A protein surface built from both helices and loops poses a problem of mixed chemistry: a partner must cover its nonpolar groups without stranding the polar ones that lose their water alongside them. The site on putative FAS1 domain-containing protein 081L of Invertebrate iridescent virus 3 was of this kind, and the candidate partner was a helical minibinder of 77 residues.

Target sequence, possibly a single domain of the protein: MSFMVPTTFAAPQTYRLPCPTIQVQTLGPIVPSVWTIVSRYEPFRQLVVQAHLQDFLNDPQTIVTVMAPLCIPTSQTTQLVCTDASTSPTRVSVLDLSFEASLAMVQSVSVPGVLTTDTMNQSNYTAYRTHHPYRMLHVKSKPTILLNNTSHIVVGNVVASNGLVHIVDQFPMPI

Starting binder sequence: MTKLQRYYRRFLDLMFVGASQREMRRYLRALVEEAKKSKEAREFLRDIAKYLYNALKDEEDRRYLLRSLRELERMEQ

Backbone model:
């Protein structure tokens, strides 16, 4: 199976070639929280802020696995907004999404507990509960891990102090 | 806010907050009609088509989406 990006991801030519910024920065012996890790991905950071979930993802008592997308949809354009590797866009515009939509989006990619790629690979298909009340994370593991029929893991198993982060190529839209 | 931006905002609400299959069918039919009149709406429909296809559970609605995309592509030529 080719990771032939769906028609809406045809713009990945822009991001596959120039997106070296997905490196996870380590700070020596300090293990950053899930919030610290995902906040480096500016469009997703703003989504988390609009959802009022920064404290949740930063809480050492909350064990969570987050699929942090490099690209997210916005209400301002038909094209995805993506993390830019060549510049550090610290001034990304606030997303024009409702609080309810922002909350649902972040919850739909937040899985309670630690979900490793090894666990995902144990079955050909598994649907995992998320923090969203009824959206699941649908994981097909063969030939490569595919989330919600659209998203692939780019950097997996990034360890956080309160869980795990998987950097994914695009937001895993619900199915 | 432009009409297209309203369709896009509504799309995100349908995908993430939720909508009945009837609401999604109504949205799809309205967007297809807009796509016949506007190149921008046609491009938007193409961009979201995969997500709509996955969200629509009724086979007739899925066929309508695919047929509509084919008809719109032919109209551009």
């Amino acid at each position: 199976m080719s990771f032939m990006v769906p028609t809406t991801f045809a713009a990945p030519q822009t991001y596959r070639l120039p997106c070296p910024t997905i490196q996870v920065q380590t700070l020596g012996p300090i293990v950053p929280s899930v919030w610290t890790i995902v906040s480096r991905y500016e469009p997703f950071r703003q989504l988390v802020v609009q959802a009022h979930l920064q404290d949740f993802l930063n809480d050492p008592q909350t064990i969570v696995t987050v699929m942090a997308p490099l690209c997210i949809p916005t209400s301002q354009t038909t094209q995805l907004v993506c993390t830019d590797a060549s510049t550090s866009p610290t001034r990304v515009s606030v997303l024009d999404l409702s609080f309810e939509a922002s909350l649902a989006m972040v919850q739909s990619v937040s899985v309670p507990g630690v979900l490793t790629t090894d666990t995902m690979n144990q079955s050909n298909y598994t649907a995992y509960r998320t923090h969203h009340p009824y959206r699941m994370l649908h994981v097909k593991s063969k030939p490569t891990i595919l989330l919600n029929n659209t998203s692939h893991i780019v950097v997996g198993n990034v360890v956080a102090s309160n869980g795990l982060v998987h950097i994914v190529d695009q937001f895993p839209m619900p199915i | 806010m432009t009409k297209l931006q309203r369709y896009y905002r509504r799309f995100l609400d349908l995908m993430f907050v939720g909508a009945s299959q009837r609401e999604m069918r109504r949205y799809l039919r309205a967007l297809v009609e807009e796509a016949k009149k506007s190149k921008e709406a046609r491009e938007f429909l193409r961009d979201i088509a995969k997500y709509l296809y996955n969200a629509l559970k009724d086979e007739e609605d899925r066929r309508y989406l695919l047929r509509s995309l084919r008809e719109l592509e032919r109209m551009e030529q």

All structures and judgments of binding came from predictions of the interface, and none was checked by experiment.

## Mutant 1: L12Y

The substitution L12Y replaced a leucine in the binder's first helix. Leu12 had no assignable partners, since the starting design could not be placed reliably on the target. Predicted affinity rose, and the mutant became the best design so far. Tyr12 lay against the target's Pro73, Leu97, Met105 and Met173. Its broad ring probably spanned these nonpolar side chains more fully than leucine could.

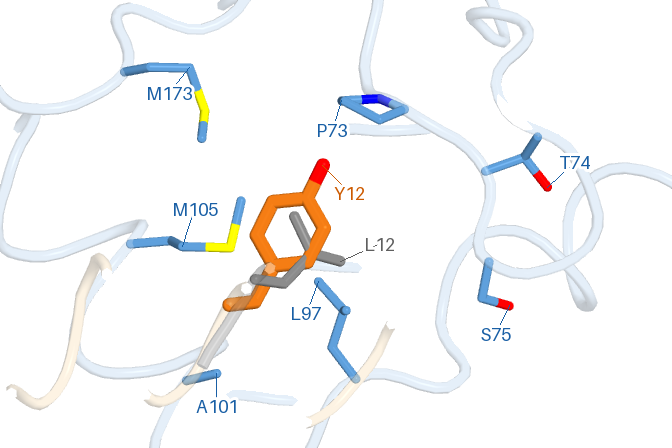
L12Y, with the old side chain in gray, the new one in orange, and target residues including Pro73, Leu97, Met105 and Met173 in blue. Only one of the repeated predictions is pictured each time, with dashes for its possible hydrogen bonds; the text follows the consensus of the predictions, so the two can differ.

## Mutant 2: F16L+F44L

Two phenylalanines became leucines in F16L+F44L. Phe16, in the first helix, had nestled among the target's Ala104, Met105, Ser108, Phe171, Met173 and Pro174, its backbone hydrogen-bonded to His132; Phe44, in the third, had only grazed target Thr78. The mutant was predicted to bind far worse and was discarded. No dependable binding arrangement remained. Shrinking the well-surrounded Phe16 seemed the likelier cause, although the substitutions were not separated.

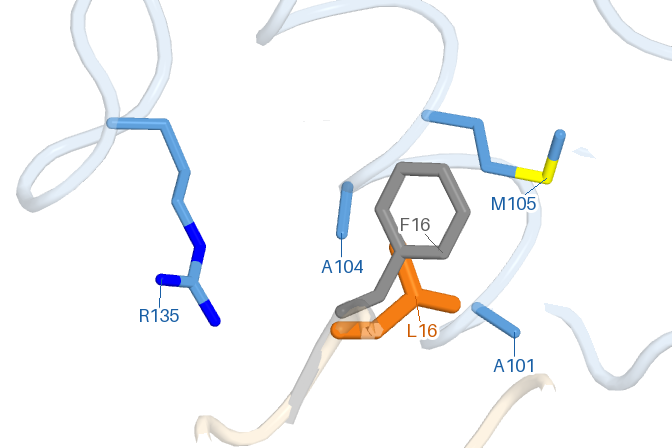
F16L near target Ala101, Ala104, Met105 and Arg135, with the old binder laid onto the new pose.

## Mutant 3: D47N

In the third helix, D47N removed the charge from an aspartate that rested on target Thr78. Predicted affinity was essentially unchanged, and the substitution was not kept. Asn47 retained that contact and hydrogen-bonded to the backbone of target Thr77, while binder Gln5 gained hydrogen bonds to target Ser75 and Asp96. Such bonds may have done little more than replace bonds to water.

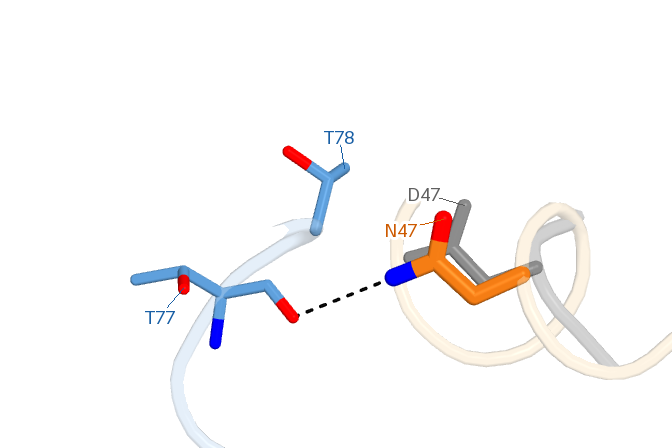
D47N beside target Thr77 and Thr78.

## Mutant 4: D47L

D47L exchanged the same aspartate, still against target Thr78, for a nonpolar residue of similar shape. This mutant underperformed the best design so far in silico and was dropped. Leu47 met the target's Pro73 and Leu80, and binder Tyr8 gained contacts with target Leu95 and Asp96. These added contacts did not explain the decline.

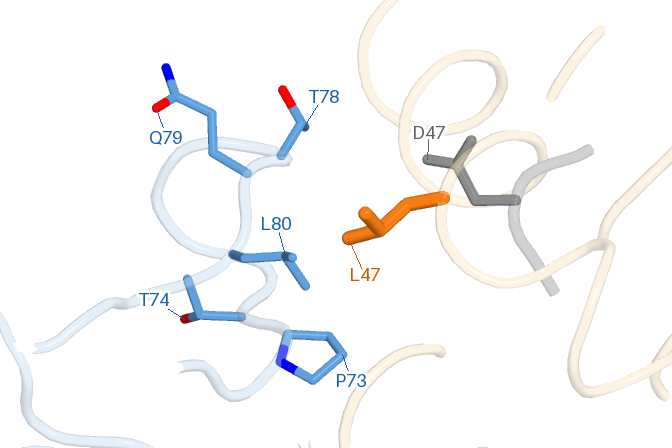
D47L with target Pro73, Thr74, Thr78, Gln79 and Leu80.

## Mutant 5: F16Y

F16Y added a hydroxyl to the ring that sat among the target's Ala104, Met105, Ser108, Phe171, Met173 and Pro174. Predicted affinity fell steeply, so phenylalanine stayed. The mutant could no longer be positioned with confidence. This largely nonpolar pocket probably lacked the room or a well-placed partner for a hydroxyl, which is costly to bury without a hydrogen bond.

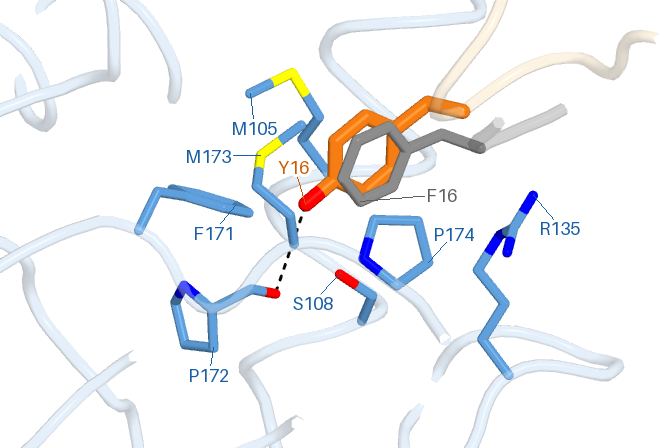
F16Y among target residues including Met105, Ser108, Phe171, Met173 and Pro174.

## Mutant 6: Y8N+Y12V

Y8N+Y12V removed two rings from the first helix. Tyr8 had touched target Thr74 and Ser75 and hydrogen-bonded to the latter's backbone, while Tyr12 had covered target Pro73, Leu97, Met105 and Met173. The result was a poorer predicted binder, and neither substitution was retained. Its placement was uncertain, as the starting design's had been. Valine may have been too small to replace Tyr12, but a contribution from Asn8 could not be excluded.

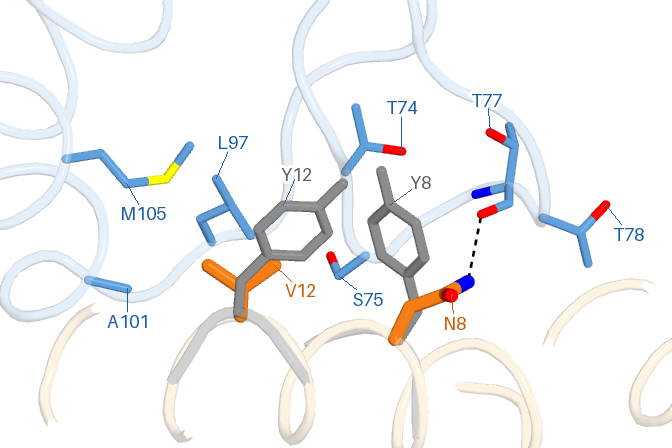
Y8N+Y12V near target Thr74, Ser75, Leu97 and Met105, with the old binder superimposed on the new pose.

## Mutant 7: Y8T

Y8T changed only the tyrosine lying along target Thr74 and Ser75. The mutant outperformed its parent in silico by a wide margin, making L12Y+Y8T the best design so far.

Thr8 kept the contact with Thr74 and hydrogen-bonded to both the backbone and the side chain of Ser75. The backbone of binder Leu4 also bonded to that serine, and Tyr12 reached target Ile72. Meanwhile, the Phe16 backbone switched from target His132 to Arg135, and binder Asp47 left target Thr78. A hydroxyl carried close to the helix probably let the target loop settle more snugly against the binder.

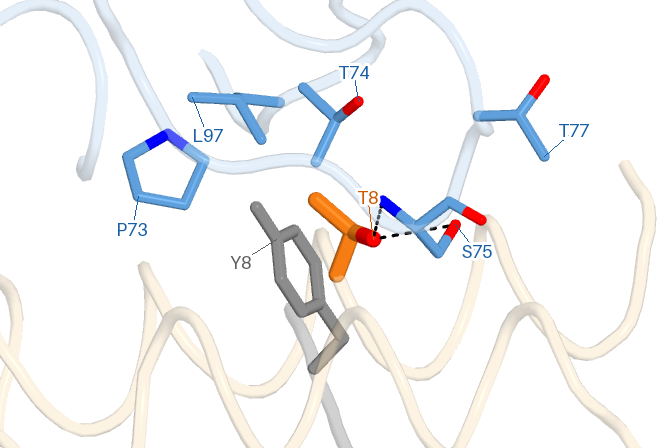
Y8T with target Pro73, Thr74, Ser75, Thr77 and Leu97.

## Mutant 8: D47N

D47N recurred in the new background, where Asp47 only brushed target Pro73 and Thr74. The mutant was predicted to bind about as well as the best design so far, which stayed in place. Asn47 made only glancing contact with target Leu80. Elsewhere, gains such as binder Met1 against target Asp96 accompanied the loss of the bond from binder Tyr51 to target Gln170. The charge at this peripheral position appeared to matter little.

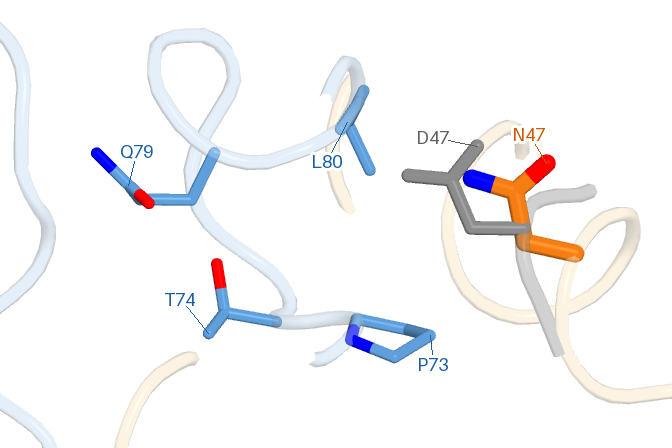
D47N near target Pro73, Thr74, Gln79 and Leu80.

## Mutant 9: T8I+Y51D

T8I+Y51D altered two helices at once. Thr8 had hydrogen-bonded to target Ser75, and Tyr51, in the third helix, had lain against target Thr150 and Met173 while bonding to Gln170. Predicted affinity fell sharply, and the pair was set aside. Ile8 touched Ser75 without hydrogen bonding, binder Leu4 lost its bond to that serine, and Asp51 retained only Met173. Losing the threonine hydroxyl and placing a charge beside methionine were both plausible penalties, of unknown relative size.

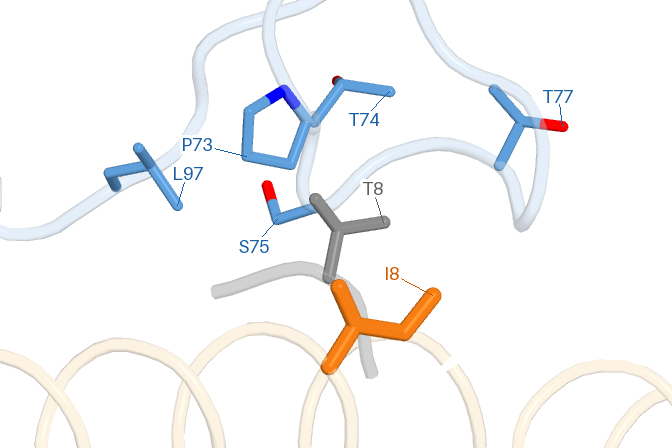
T8I beside target Pro73, Thr74, Ser75, Thr77 and Leu97.

## Mutant 10: R9T+M15W

Both substitutions of R9T+M15W lay in the first helix. Arg9 had formed a salt bridge with target Asp96 and leaned on Leu97 and Ser98; Met15 had touched target Met173, its backbone bonded to Arg135. The mutant was a far poorer predicted binder and went no further. No credible complex emerged. Threonine could not supply the salt bridge, and tryptophan may have been too bulky, but neither effect was isolated.

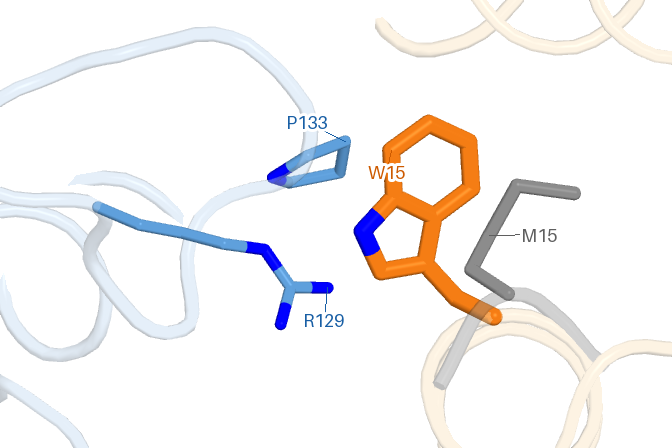
M15W near target Arg129 and Pro133, with the old binder overlaid on the new pose.

## Mutant 11: R9H

R9H replaced only the arginine paired with target Asp96. This mutant was predicted to bind much worse, and Arg9 was retained. His9 still touched target Asp96 and Leu97, but a hydrogen bond to the aspartate's backbone took the place of the salt bridge. Bonds from binder Thr8 to the target's Ser75 backbone and from binder Asp13 to target Ser98 also disappeared. Histidine, shorter and mostly neutral, probably lacked the reach and charge that suited this spot.

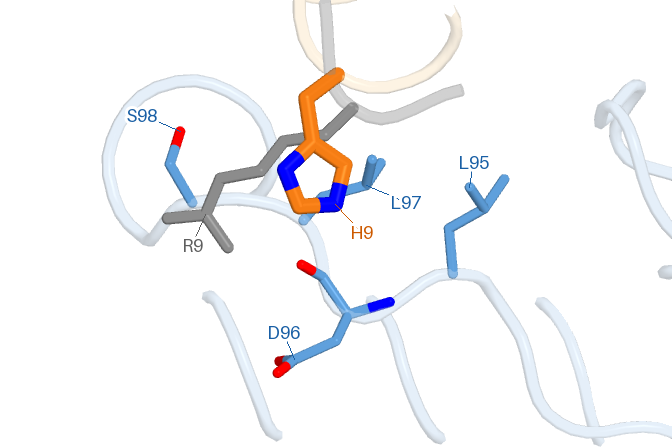
R9H with target Leu95, Asp96, Leu97 and Ser98.

## Mutant 12: Y51F

Y51F took the hydroxyl from the tyrosine that touched target Thr150 and Met173 and bonded to Gln170. Predicted affinity held roughly level, and the best design so far kept its tyrosine. Phe51 preserved both packing contacts without the hydrogen bond, suggesting that the hydroxyl was dispensable as long as the ring remained.

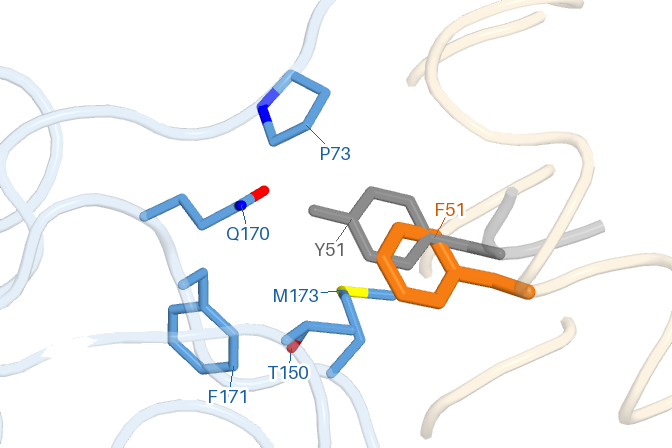
Y51F among target Pro73, Thr150, Gln170, Phe171 and Met173.

## Mutant 13: E43N

E43N changed a third-helix glutamate that had no persistent target partner. The mutant performed much like the best design so far in silico and was not adopted. Asn43 touched target Thr78 and bonded to its backbone. Binder Gln5 and Arg9 gained hydrogen bonds to target Asp96, but Arg9 lost its salt bridge and its contact with target Leu97. Gains and losses may have cancelled.

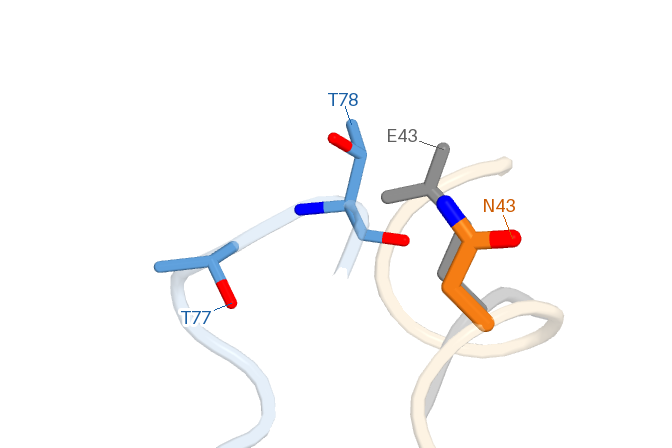
E43N beside target Thr77 and Thr78.

## Mutant 14: M15I+D47N

In M15I+D47N, the outgoing methionine had touched target Met173 and bonded through its backbone to Arg135, while the aspartate had skimmed target Pro73 and Thr74. Predicted affinity rose slightly, and both substitutions entered the best design so far.

Ile15 kept the backbone bond and rested on target Pro174, Asn47 scarcely reached target Thr74, and binder Phe16 lost its backbone bond to Arg135. Because D47N alone had been neutral in the same background, the small gain more likely arose from the fit of branched isoleucine against the proline ring.

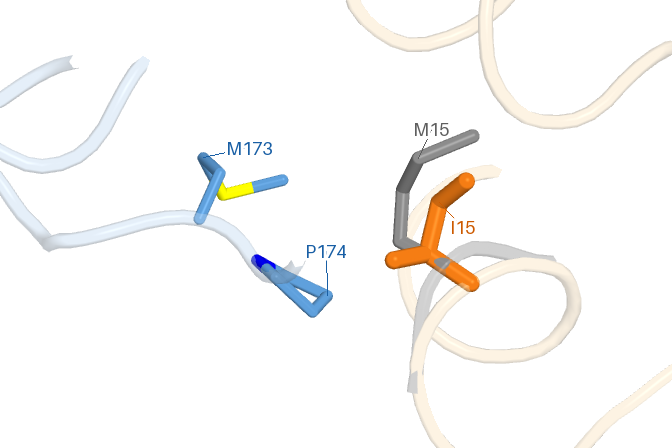
M15I beside target Met173 and Pro174.

## Mutant 15: F44E+Y51A

F44E+Y51A replaced two aromatic residues of the third helix. Phe44 by then lay against target Thr74 and Ser75, and Tyr51 against target Met173. The mutant underperformed severely in silico and was rejected. It had no well-defined position on the target. A carboxylate and a methyl group probably could not reproduce the packing of two rings, although the share of each substitution remained unknown.

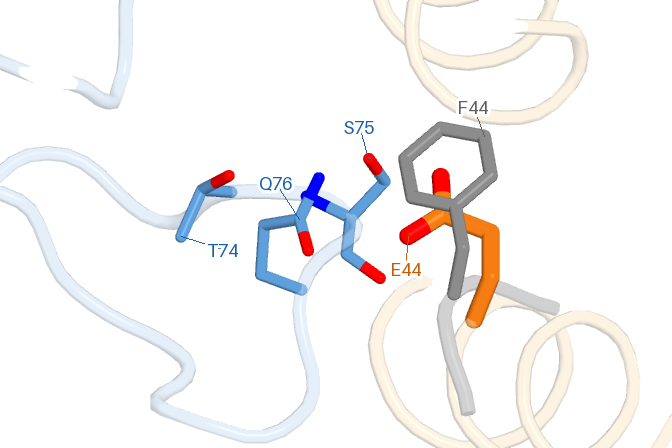
F44E near target Thr74, Ser75 and Gln76.

## Mutant 16: Y27F+Y51D

Y27F+Y51D changed Tyr27, a second-helix residue with no lasting target contact, along with the tyrosine on target Met173. A large fall in predicted affinity left the best design so far unchanged. Phe27 likewise found no steady partner, and Asp51 still touched Met173, but binder Leu4, Arg9 and Phe11 lost their packing against target Ser75, Leu97 and Met173, respectively. Suspicion fell on Asp51, which this mutant shared with mutant 9, though an effect of Phe27 on the binder's fold remained possible.

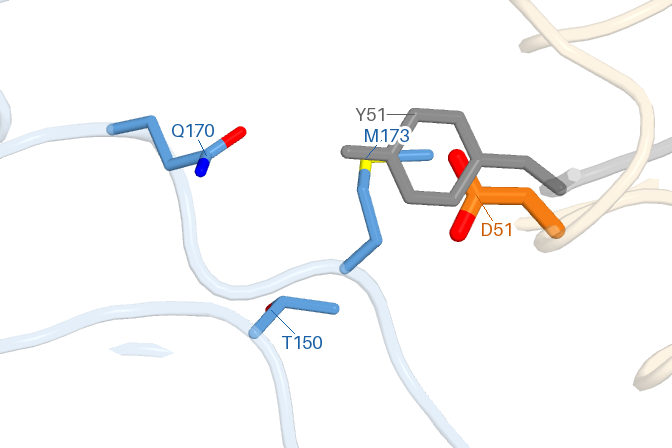
Y51D with target Thr150, Gln170 and Met173.

## Mutant 17: Y12F

Y12F removed the hydroxyl from Tyr12, which at this stage touched the target's Ile72, Leu97, Met105 and Met173 and hydrogen-bonded to the Pro73 backbone. The mutant was predicted to bind worse, and tyrosine stayed. Phe12 occupied much the same patch but lacked the hydrogen bond and the Ile72 contact, and binder Phe44 came away from target Thr74 and Ser75. The hydroxyl probably helped to hold this loop against the binder.

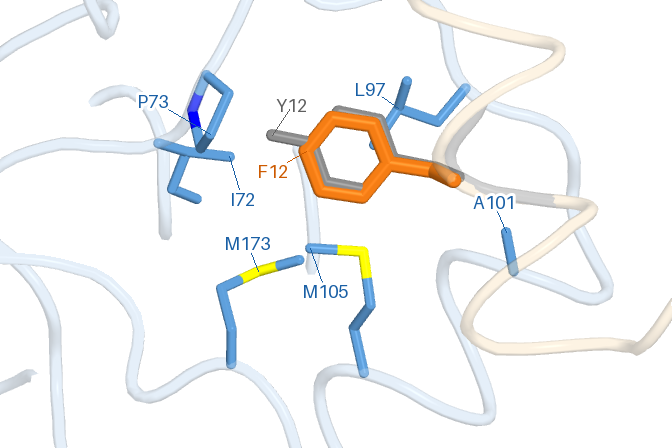
Y12F among target Ile72, Pro73, Leu97, Ala101, Met105 and Met173.

## The resulting interface

The best design overall was mutant 14, carrying Y8T+L12Y+M15I+D47N. It was a far better predicted binder than the starting design, with a confidently modelled interface.

Final binder sequence: MTKLQRYTRRFYDLIFVGASQREMRRYLRALVEEAKKSKEAREFLRNIAKYLYNALKDEEDRRYLLRSLRELERMEQ

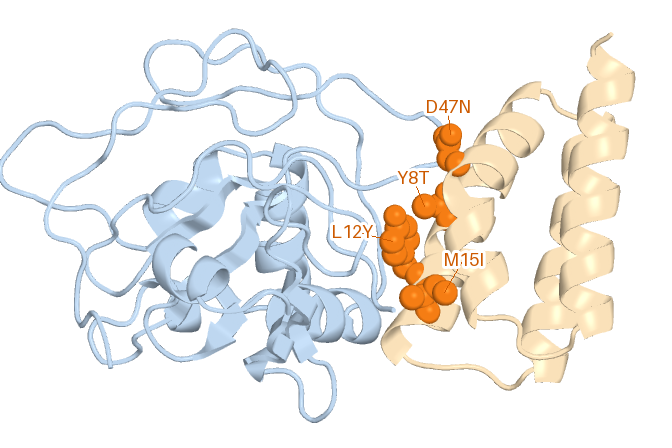
The whole final complex, with the target in pale blue, the binder in pale orange, and the side chains that differ from the start as orange spheres.

The predictions favored a binder whose first helix set two rings against the nonpolar surface around target Met105 and Met173. Position 12 did best with tyrosine, whose hydroxyl could reach a loop backbone, whereas position 16 did best with phenylalanine and did not tolerate the same hydroxyl. Around these rings, the preferred residues were a small hydrogen-bonding threonine at position 8 near target Ser75, a long, positive arginine at 9 opposite target Asp96 and, more tentatively, isoleucine at 15 against target Pro174.

In the binder's third helix, either tyrosine or phenylalanine served at position 51, and aspartate or asparagine suited 47 better than leucine did. Paired substitutions also argued, less directly, for keeping Phe44 and against a small or acidic residue at 51. Above all, the predictions disfavored disturbing the rings at 12 and 16 or shortening Arg9, and extra hydrogen bonds at the rim brought no clear reward.